# Designing a minibinder against Liquorilactobacillus 5-formyltetrahydrofolate cyclo-ligase

The target, 5-formyltetrahydrofolate cyclo-ligase: MKQKDPTQKLQQEQLLYHQLYDLSAWQKAESIGITMSMSHEINTLPIIKKALTQGKQVYIPKTIHRELKWLAYDPQQLEKTRFGIWEPTASLDQAVDIKQLQLLLVPGVAFTPTGYRVGYGAGFYDRTLSNYPGKSISLVFPEQQIADFLADSWDKPVDLILTPSKIS

The starting binder: MKYYIRIDGPNIVIHMPSGVILVVQYNPDKDKLRIFILFPEEQKLSQFSTFEEARKYAKEQGLSEEDVRLISLGEELFYRLR

Modelled complex:
Amino acid sequence: MKQKDPTQKLQQEQLLYHQLYDLSAWQKAESIGITMSMSHEINTLPIIKKALTQGKQVYIPKTIHRELKWLAYDPQQLEKTRFGIWEPTASLDQAVDIKQLQLLLVPGVAFTPTGYRVGYGAGFYDRTLSNYPGKSISLVFPEQQIADFLADSWDKPVDLILTPSKIS
Amino acid sequence: MKYYIRIDGPNIVIHMPSGVILVVQYNPDKDKLRIFILFPEEQKLSQFSTFEEARKYAKEQGLSEEDVRLISLGEELFYRLR
């Protein structure tokens, strides 16, 4: 895989984190849903740690059949799948309803300017977002931005895309 | 250079050594398959409804025989994992 310059990646991540933490949706959220990132993705561990430091509840997804089950983040209850994704090992009866998550940070391989996604979790998040009352946000590197594609009626965009090229 | 595969239920993502990304997305409720070829460096995406079209496009773009074979791997995984 062609690699993003590590220094540039860190600088862009800091810009994205700053924008995220300045949002009212972040400041008000008492519970968040977030993925465990892989090495080429935006690093979500600093976001998880920030949320925990602020007393927020943090949930990470586990895929069961065609659905995501949201389980509390616990570094002592994680396992790495054969595909390199960290998933929670807590009992599924501890999963929370997605409606309890006030903010979702939604992953993807590529994003349109209007918030439509390609890749990672596409389909699962479209079903999730169709009835989700909270806020959905994606943090997007410049190389993940794409021009429009033909979205189908079941595609659900995230509410907000943050990019490092915008300094407010 | 190695390729990398991520499987999310019916969805398959293959990161090719060239940096090109294959995304196979299937909506089981609509029985609809979408295949994307992404060129992240160019911020470009092309979409197909069949693997044959995707392979033809990949060859036209000058992708290697190995990258084209990875599209066929995506097709094999799609049918095995449905």

Every structure and binding outcome here is a computed prediction, and none has been measured.

## Round 1: R to H at position 6, H to V at 15, N to V at 27

Predicted effect on affinity of these replacements together: detrimental. The starting design remains the reference, meaning the best design so far.

Binder H6 keeps arginine's packing against target M38, I85 and Y120 but loses the salt bridge to target E41. V15 gives up histidine's contact with target M1 and its hydrogen bond to Y120, while V27 only grazes target W154. All three strand positions lose something, so none can be singled out.

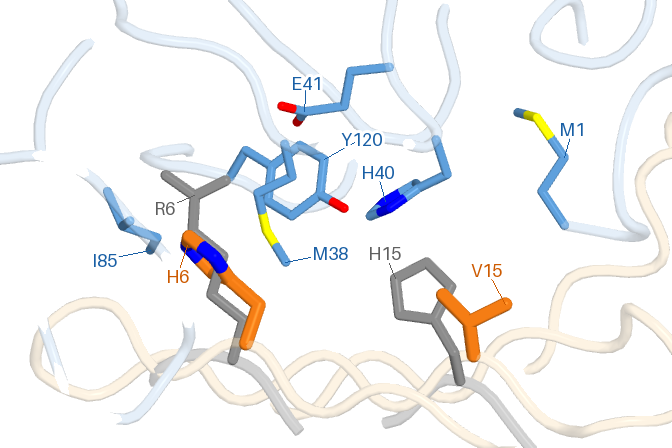
R to H at position 6 and H to V at 15 near target M1, M38, E41 and Y120, with old side chains gray, new ones orange and target residues blue. These views use one predicted model apiece and draw its polar contacts as dashes; the description keeps to bonds found in a majority of the models.

## Round 2: L to F at position 38

Predicted binding with phenylalanine here improves greatly, and this design becomes the reference.

On the binder's fourth strand, leucine rests against target V118. Phenylalanine instead reaches V109, A110, Q144 and I146, and binder Q43 gains a hydrogen bond to the backbone of target Q145. The larger ring probably fills a mostly nonpolar patch that leucine leaves open.

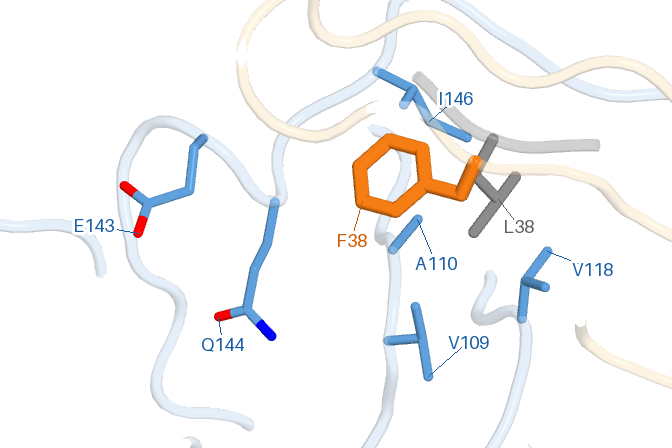
L to F at position 38, with target V109, A110, V118, Q144 and I146.

## Round 3: P to D at position 17

The aspartate variant is predicted to engage the target about as strongly as the reference does, and is not kept.

This loop proline just brushes target M1. With aspartate, the position packs against M1 and forms hydrogen bonds to the backbone of target M1 and K2. Chain ends are often mobile, which may be why these bonds add so little.

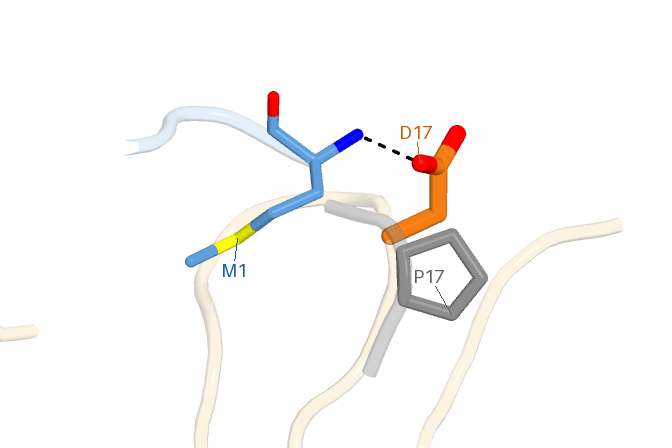
P to D at position 17, beside target M1.

## Round 4: V to G at position 23

Expected effect on affinity of glycine here: strongly detrimental. The reference stands.

From the binder's third strand, valine sits against target V109, V118 and G119, whereas glycine makes no lasting contact. Removing the side chain probably leaves a hydrophobic cavity. It may also loosen the sheet, since valine favors strands and glycine does not.

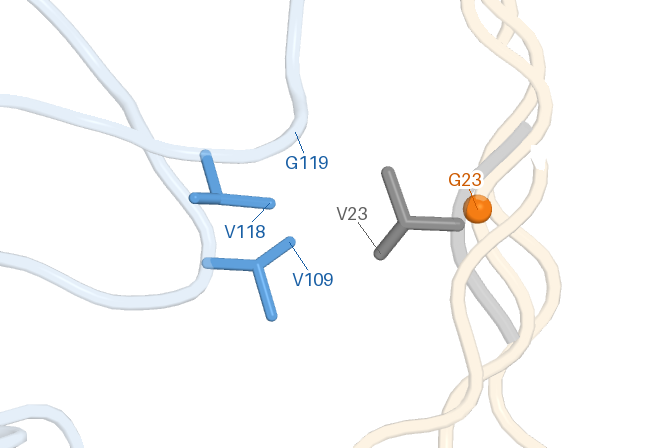
V to G at position 23, with target V109, V118 and G119.

## Round 5: L to F at position 45

Modelled binding with this replacement worsens sharply, so leucine stays.

Leucine on the binder's fifth strand touches target V118, I146 and F149. Phenylalanine keeps the last two but loses V118. Both side chains are hydrophobic, so shape is the likely issue: the swap that helps at position 38 seems a poor fit here.

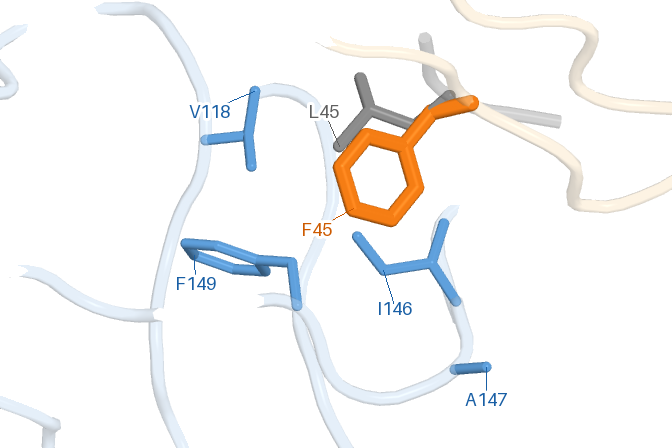
L to F at position 45, with target V118, I146 and F149.

## Round 6: I to V at position 21

The valine variant is expected to bind about as well as the reference, which is retained.

Both branched side chains lie against target V109 from the third strand. Isoleucine's extra carbon appears unnecessary for that contact.

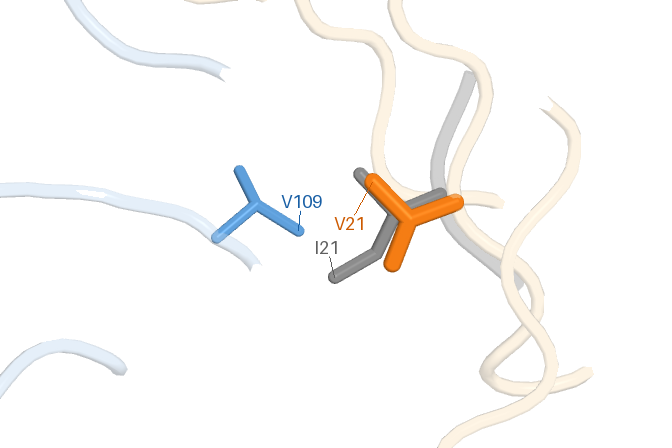
I to V at position 21, beside target V109.

## Round 7: I to A at position 7

Computed effect on affinity of alanine here: beneficial. This design is the new reference.

Alanine on the binder's first strand contacts target F83, as isoleucine does. Next door, binder D8 trades a hydrogen bond to the backbone of target G121 for one to T63. The smaller side chain may let the strand settle differently, though the contacts do not establish the cause.

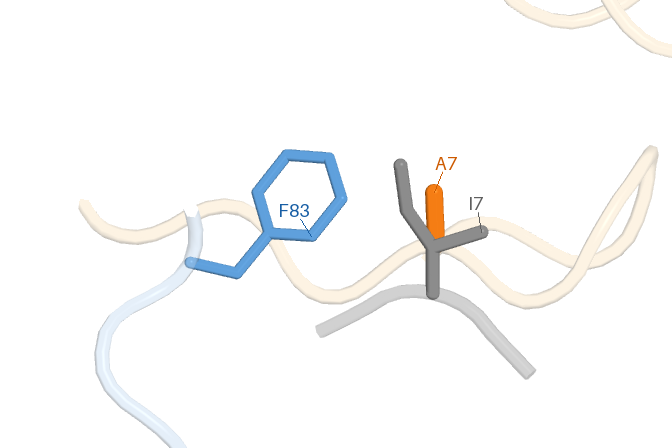
I to A at position 7, beside target F83.

## Round 8: K to F at position 30

Predicted binding with phenylalanine in this loop holds, and the reference keeps lysine.

Either residue leans on target W154. A tryptophan ring can accommodate both lysine's long chain and another aromatic ring, which may explain the tie.

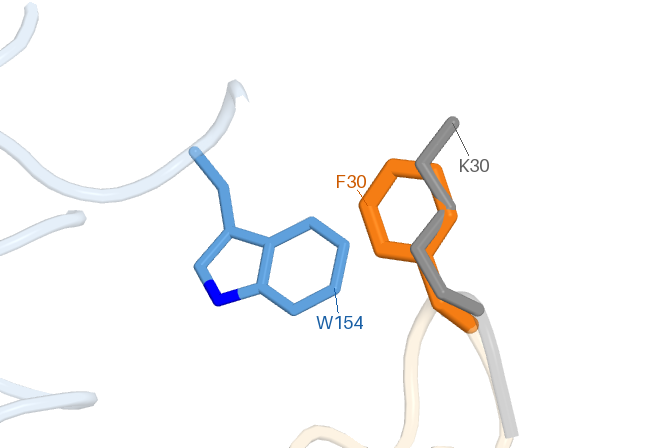
K to F at position 30, beside target W154.

## Round 9: R to Y at position 6

The tyrosine variant engages the target about as strongly as the reference in the prediction, and is set aside.

Tyrosine keeps arginine's contacts with target I85 and Y120, exchanges M38 for F83, and gives up the salt bridge to target E41. Binder D8 also loses its bond to target T63. Neither polar interaction looks essential, although new contacts from binder N11 to target G121 and A122 may compensate.

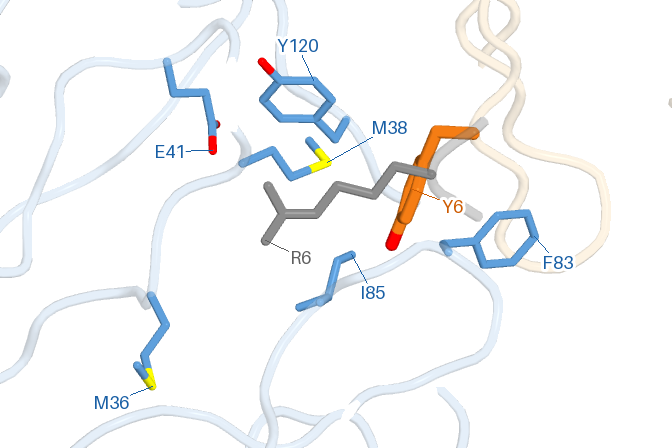
R to Y at position 6, with target M38, E41, F83, I85 and Y120.

## Round 10: F to I at position 36

Modelled effect on affinity of isoleucine here: detrimental. Phenylalanine stays.

Both residues meet target V118 from the fourth strand. Elsewhere, binder R6 and D8 lose contacts while N11 and Q47 gain some, leaving no clear explanation. A flat ring may simply cover this surface better than a smaller, branched chain.

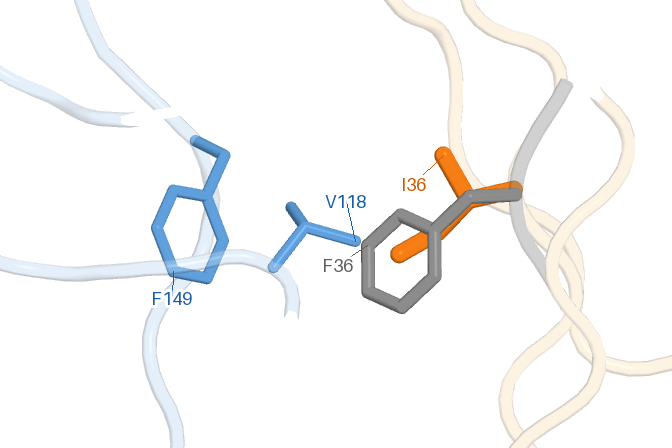
F to I at position 36, with target V118 and F149.

## Round 11: N to G at position 27, F to L at 38, L to K at 45

Computed binding with these replacements worsens greatly, and none is carried forward.

Binder G27 keeps only a faint contact with target W154. L38 merely skims target V109, A110 and V118, undoing the packing gained in round 2. K45 still reaches target I146 and F149 but loses V118 and brings a charge to a nonpolar surface. Rounds 2 and 5 make positions 38 and 45 plausible causes, but their shares cannot be separated.

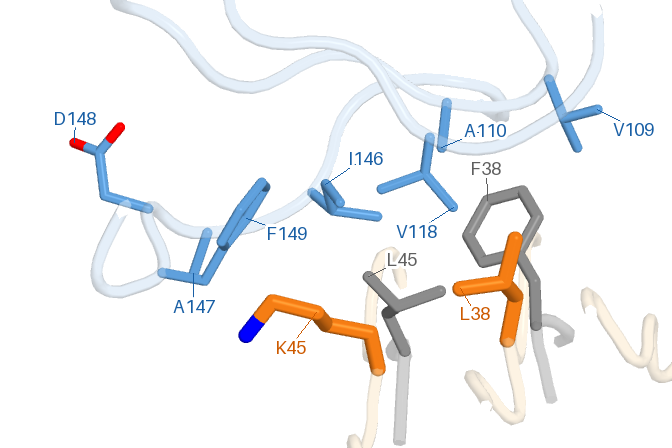
F to L at position 38 and L to K at 45, with target V109, A110, V118, I146 and F149.

## Round 12: R to W at position 82

The tryptophan variant is predicted to engage the target less strongly than the reference, so arginine remains.

This is the binder's last residue, and either side chain makes only glancing contact with target R66. The contacts do not account for the loss.

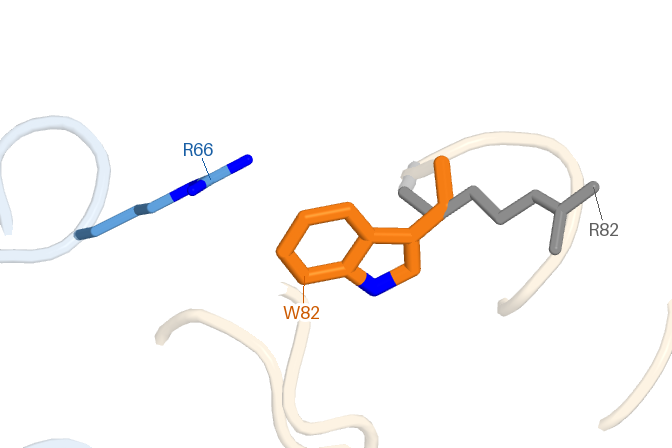
R to W at position 82, near target R66.

## Round 13: I to V at position 12, P to Y at 17, K to F at 30

Expected effect on affinity of the combination: beneficial. All three replacements enter the reference.

Binder position 12, on the second strand, has no stable target contact before or after. Y17, like proline, only brushes the start of the target chain, and F30 takes over lysine's contact with target W154. Elsewhere, binder K2 forms a backbone hydrogen bond with target M1, binder N11 gains target G121 and A122, and binder D8 leaves target T63. The replacement at position 30 is neutral alone in round 8, and the other two are not isolated, so the credit belongs to the set.

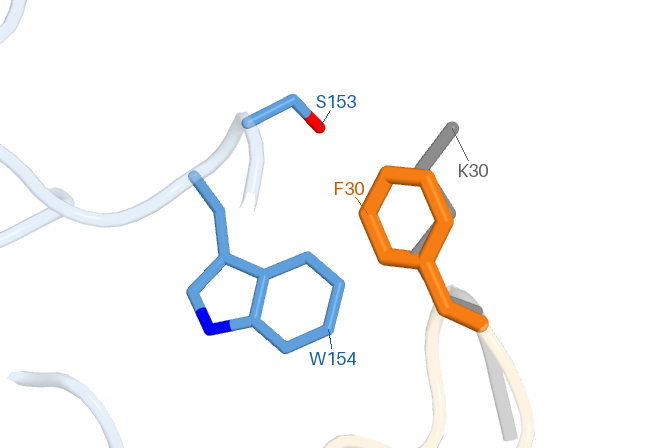
K to F at position 30, with target S153 and W154.

## Round 14: D to Q at position 8

Predicted binding with glutamine here worsens, and aspartate is retained.

Glutamine preserves the first strand's contact with target F124 and adds a hydrogen bond to T63. However, binder K2 loses its backbone bond to target M1, and binder K32 and Q43 lose packing on target D152 and Q145, respectively. The longer side chain may shift the binder enough to outweigh its local gain.

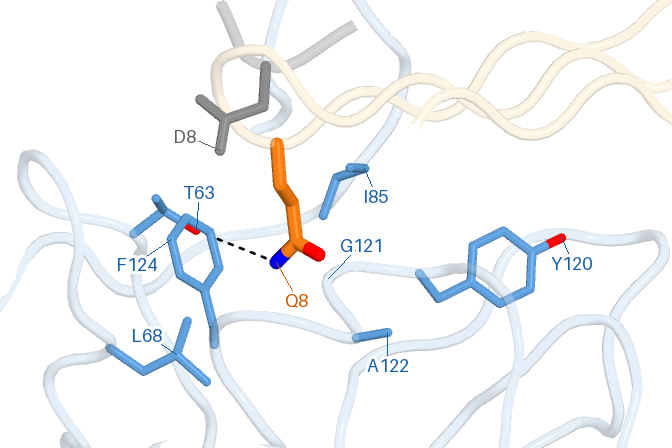
D to Q at position 8, with target T63, Y120 and F124.

## Round 15: Y to F at position 17

The phenylalanine variant is modelled as binding about as strongly as the reference, which keeps tyrosine.

Tyrosine lightly touches target M1 and K2, while phenylalanine's backbone forms a hydrogen bond with M1. The hydroxyl seems dispensable and, as in round 3, extra bonding from this loop brings no clear reward.

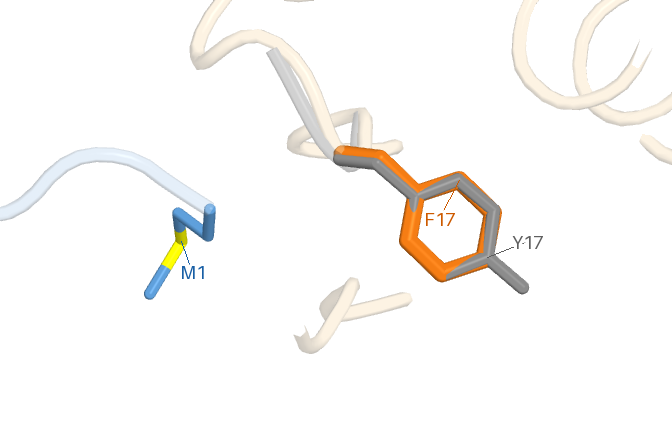
Y to F at position 17, beside target M1.

## Round 16: H to S at position 15

Computed effect on affinity of serine here: detrimental. Histidine stays.

From the binder's second strand, histidine rests against target M1 and H40. Serine holds neither, and binder K2 loses its backbone bond to target M1. Valine also loses M1 in round 1, suggesting that short side chains cannot span this gap.

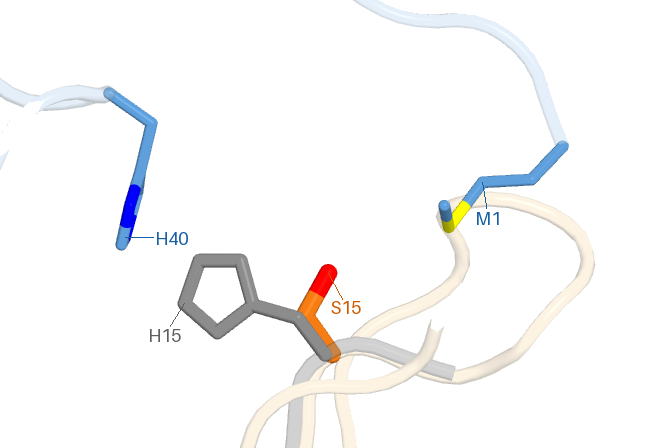
H to S at position 15, with target M1 and H40.

## The resulting design

The best design overall comes from round 13: MKYYIRADGPNVVIHMYSGVILVVQYNPDFDKLRIFIFFPEEQKLSQFSTFEEARKYAKEQGLSEEDVRLISLGEELFYRLR

It carries I to A at position 7, I to V at 12, P to Y at 17, K to F at 30 and L to F at 38. Its interface is modelled with confidence, and its predicted binding is far better than that of the starting design.

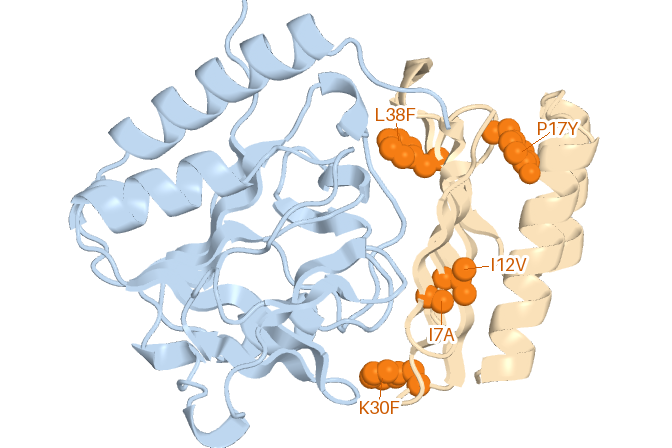
The final complex, with the target pale blue, the binder pale orange and side chains that differ from the start as orange spheres.

## What this target wants from a binder

The predictions favor a sheet that presents well-fitted hydrophobic side chains to target V109, A110, V118, I146 and F149. Binder positions 23, 38 and 45 matter most, with valine, phenylalanine and leucine, respectively, supported by phenylalanine at 36.

Around this core, the models prefer alanine at binder position 7, aspartate at 8 and histidine at 15. Binder K32 and R34 form salt bridges with the target's acidic D152 and D155 loop, though neither position is tested. There is more freedom at 6 (arginine or tyrosine), 21 (isoleucine or valine), 30 (lysine or phenylalanine) and 17.

The predictions argue against stripping the side chain from position 23, shrinking 15, 36 or 38, placing a ring or probably a charge at 45, and using tryptophan at 82. They reward a close nonpolar fit more reliably than an added hydrogen bond.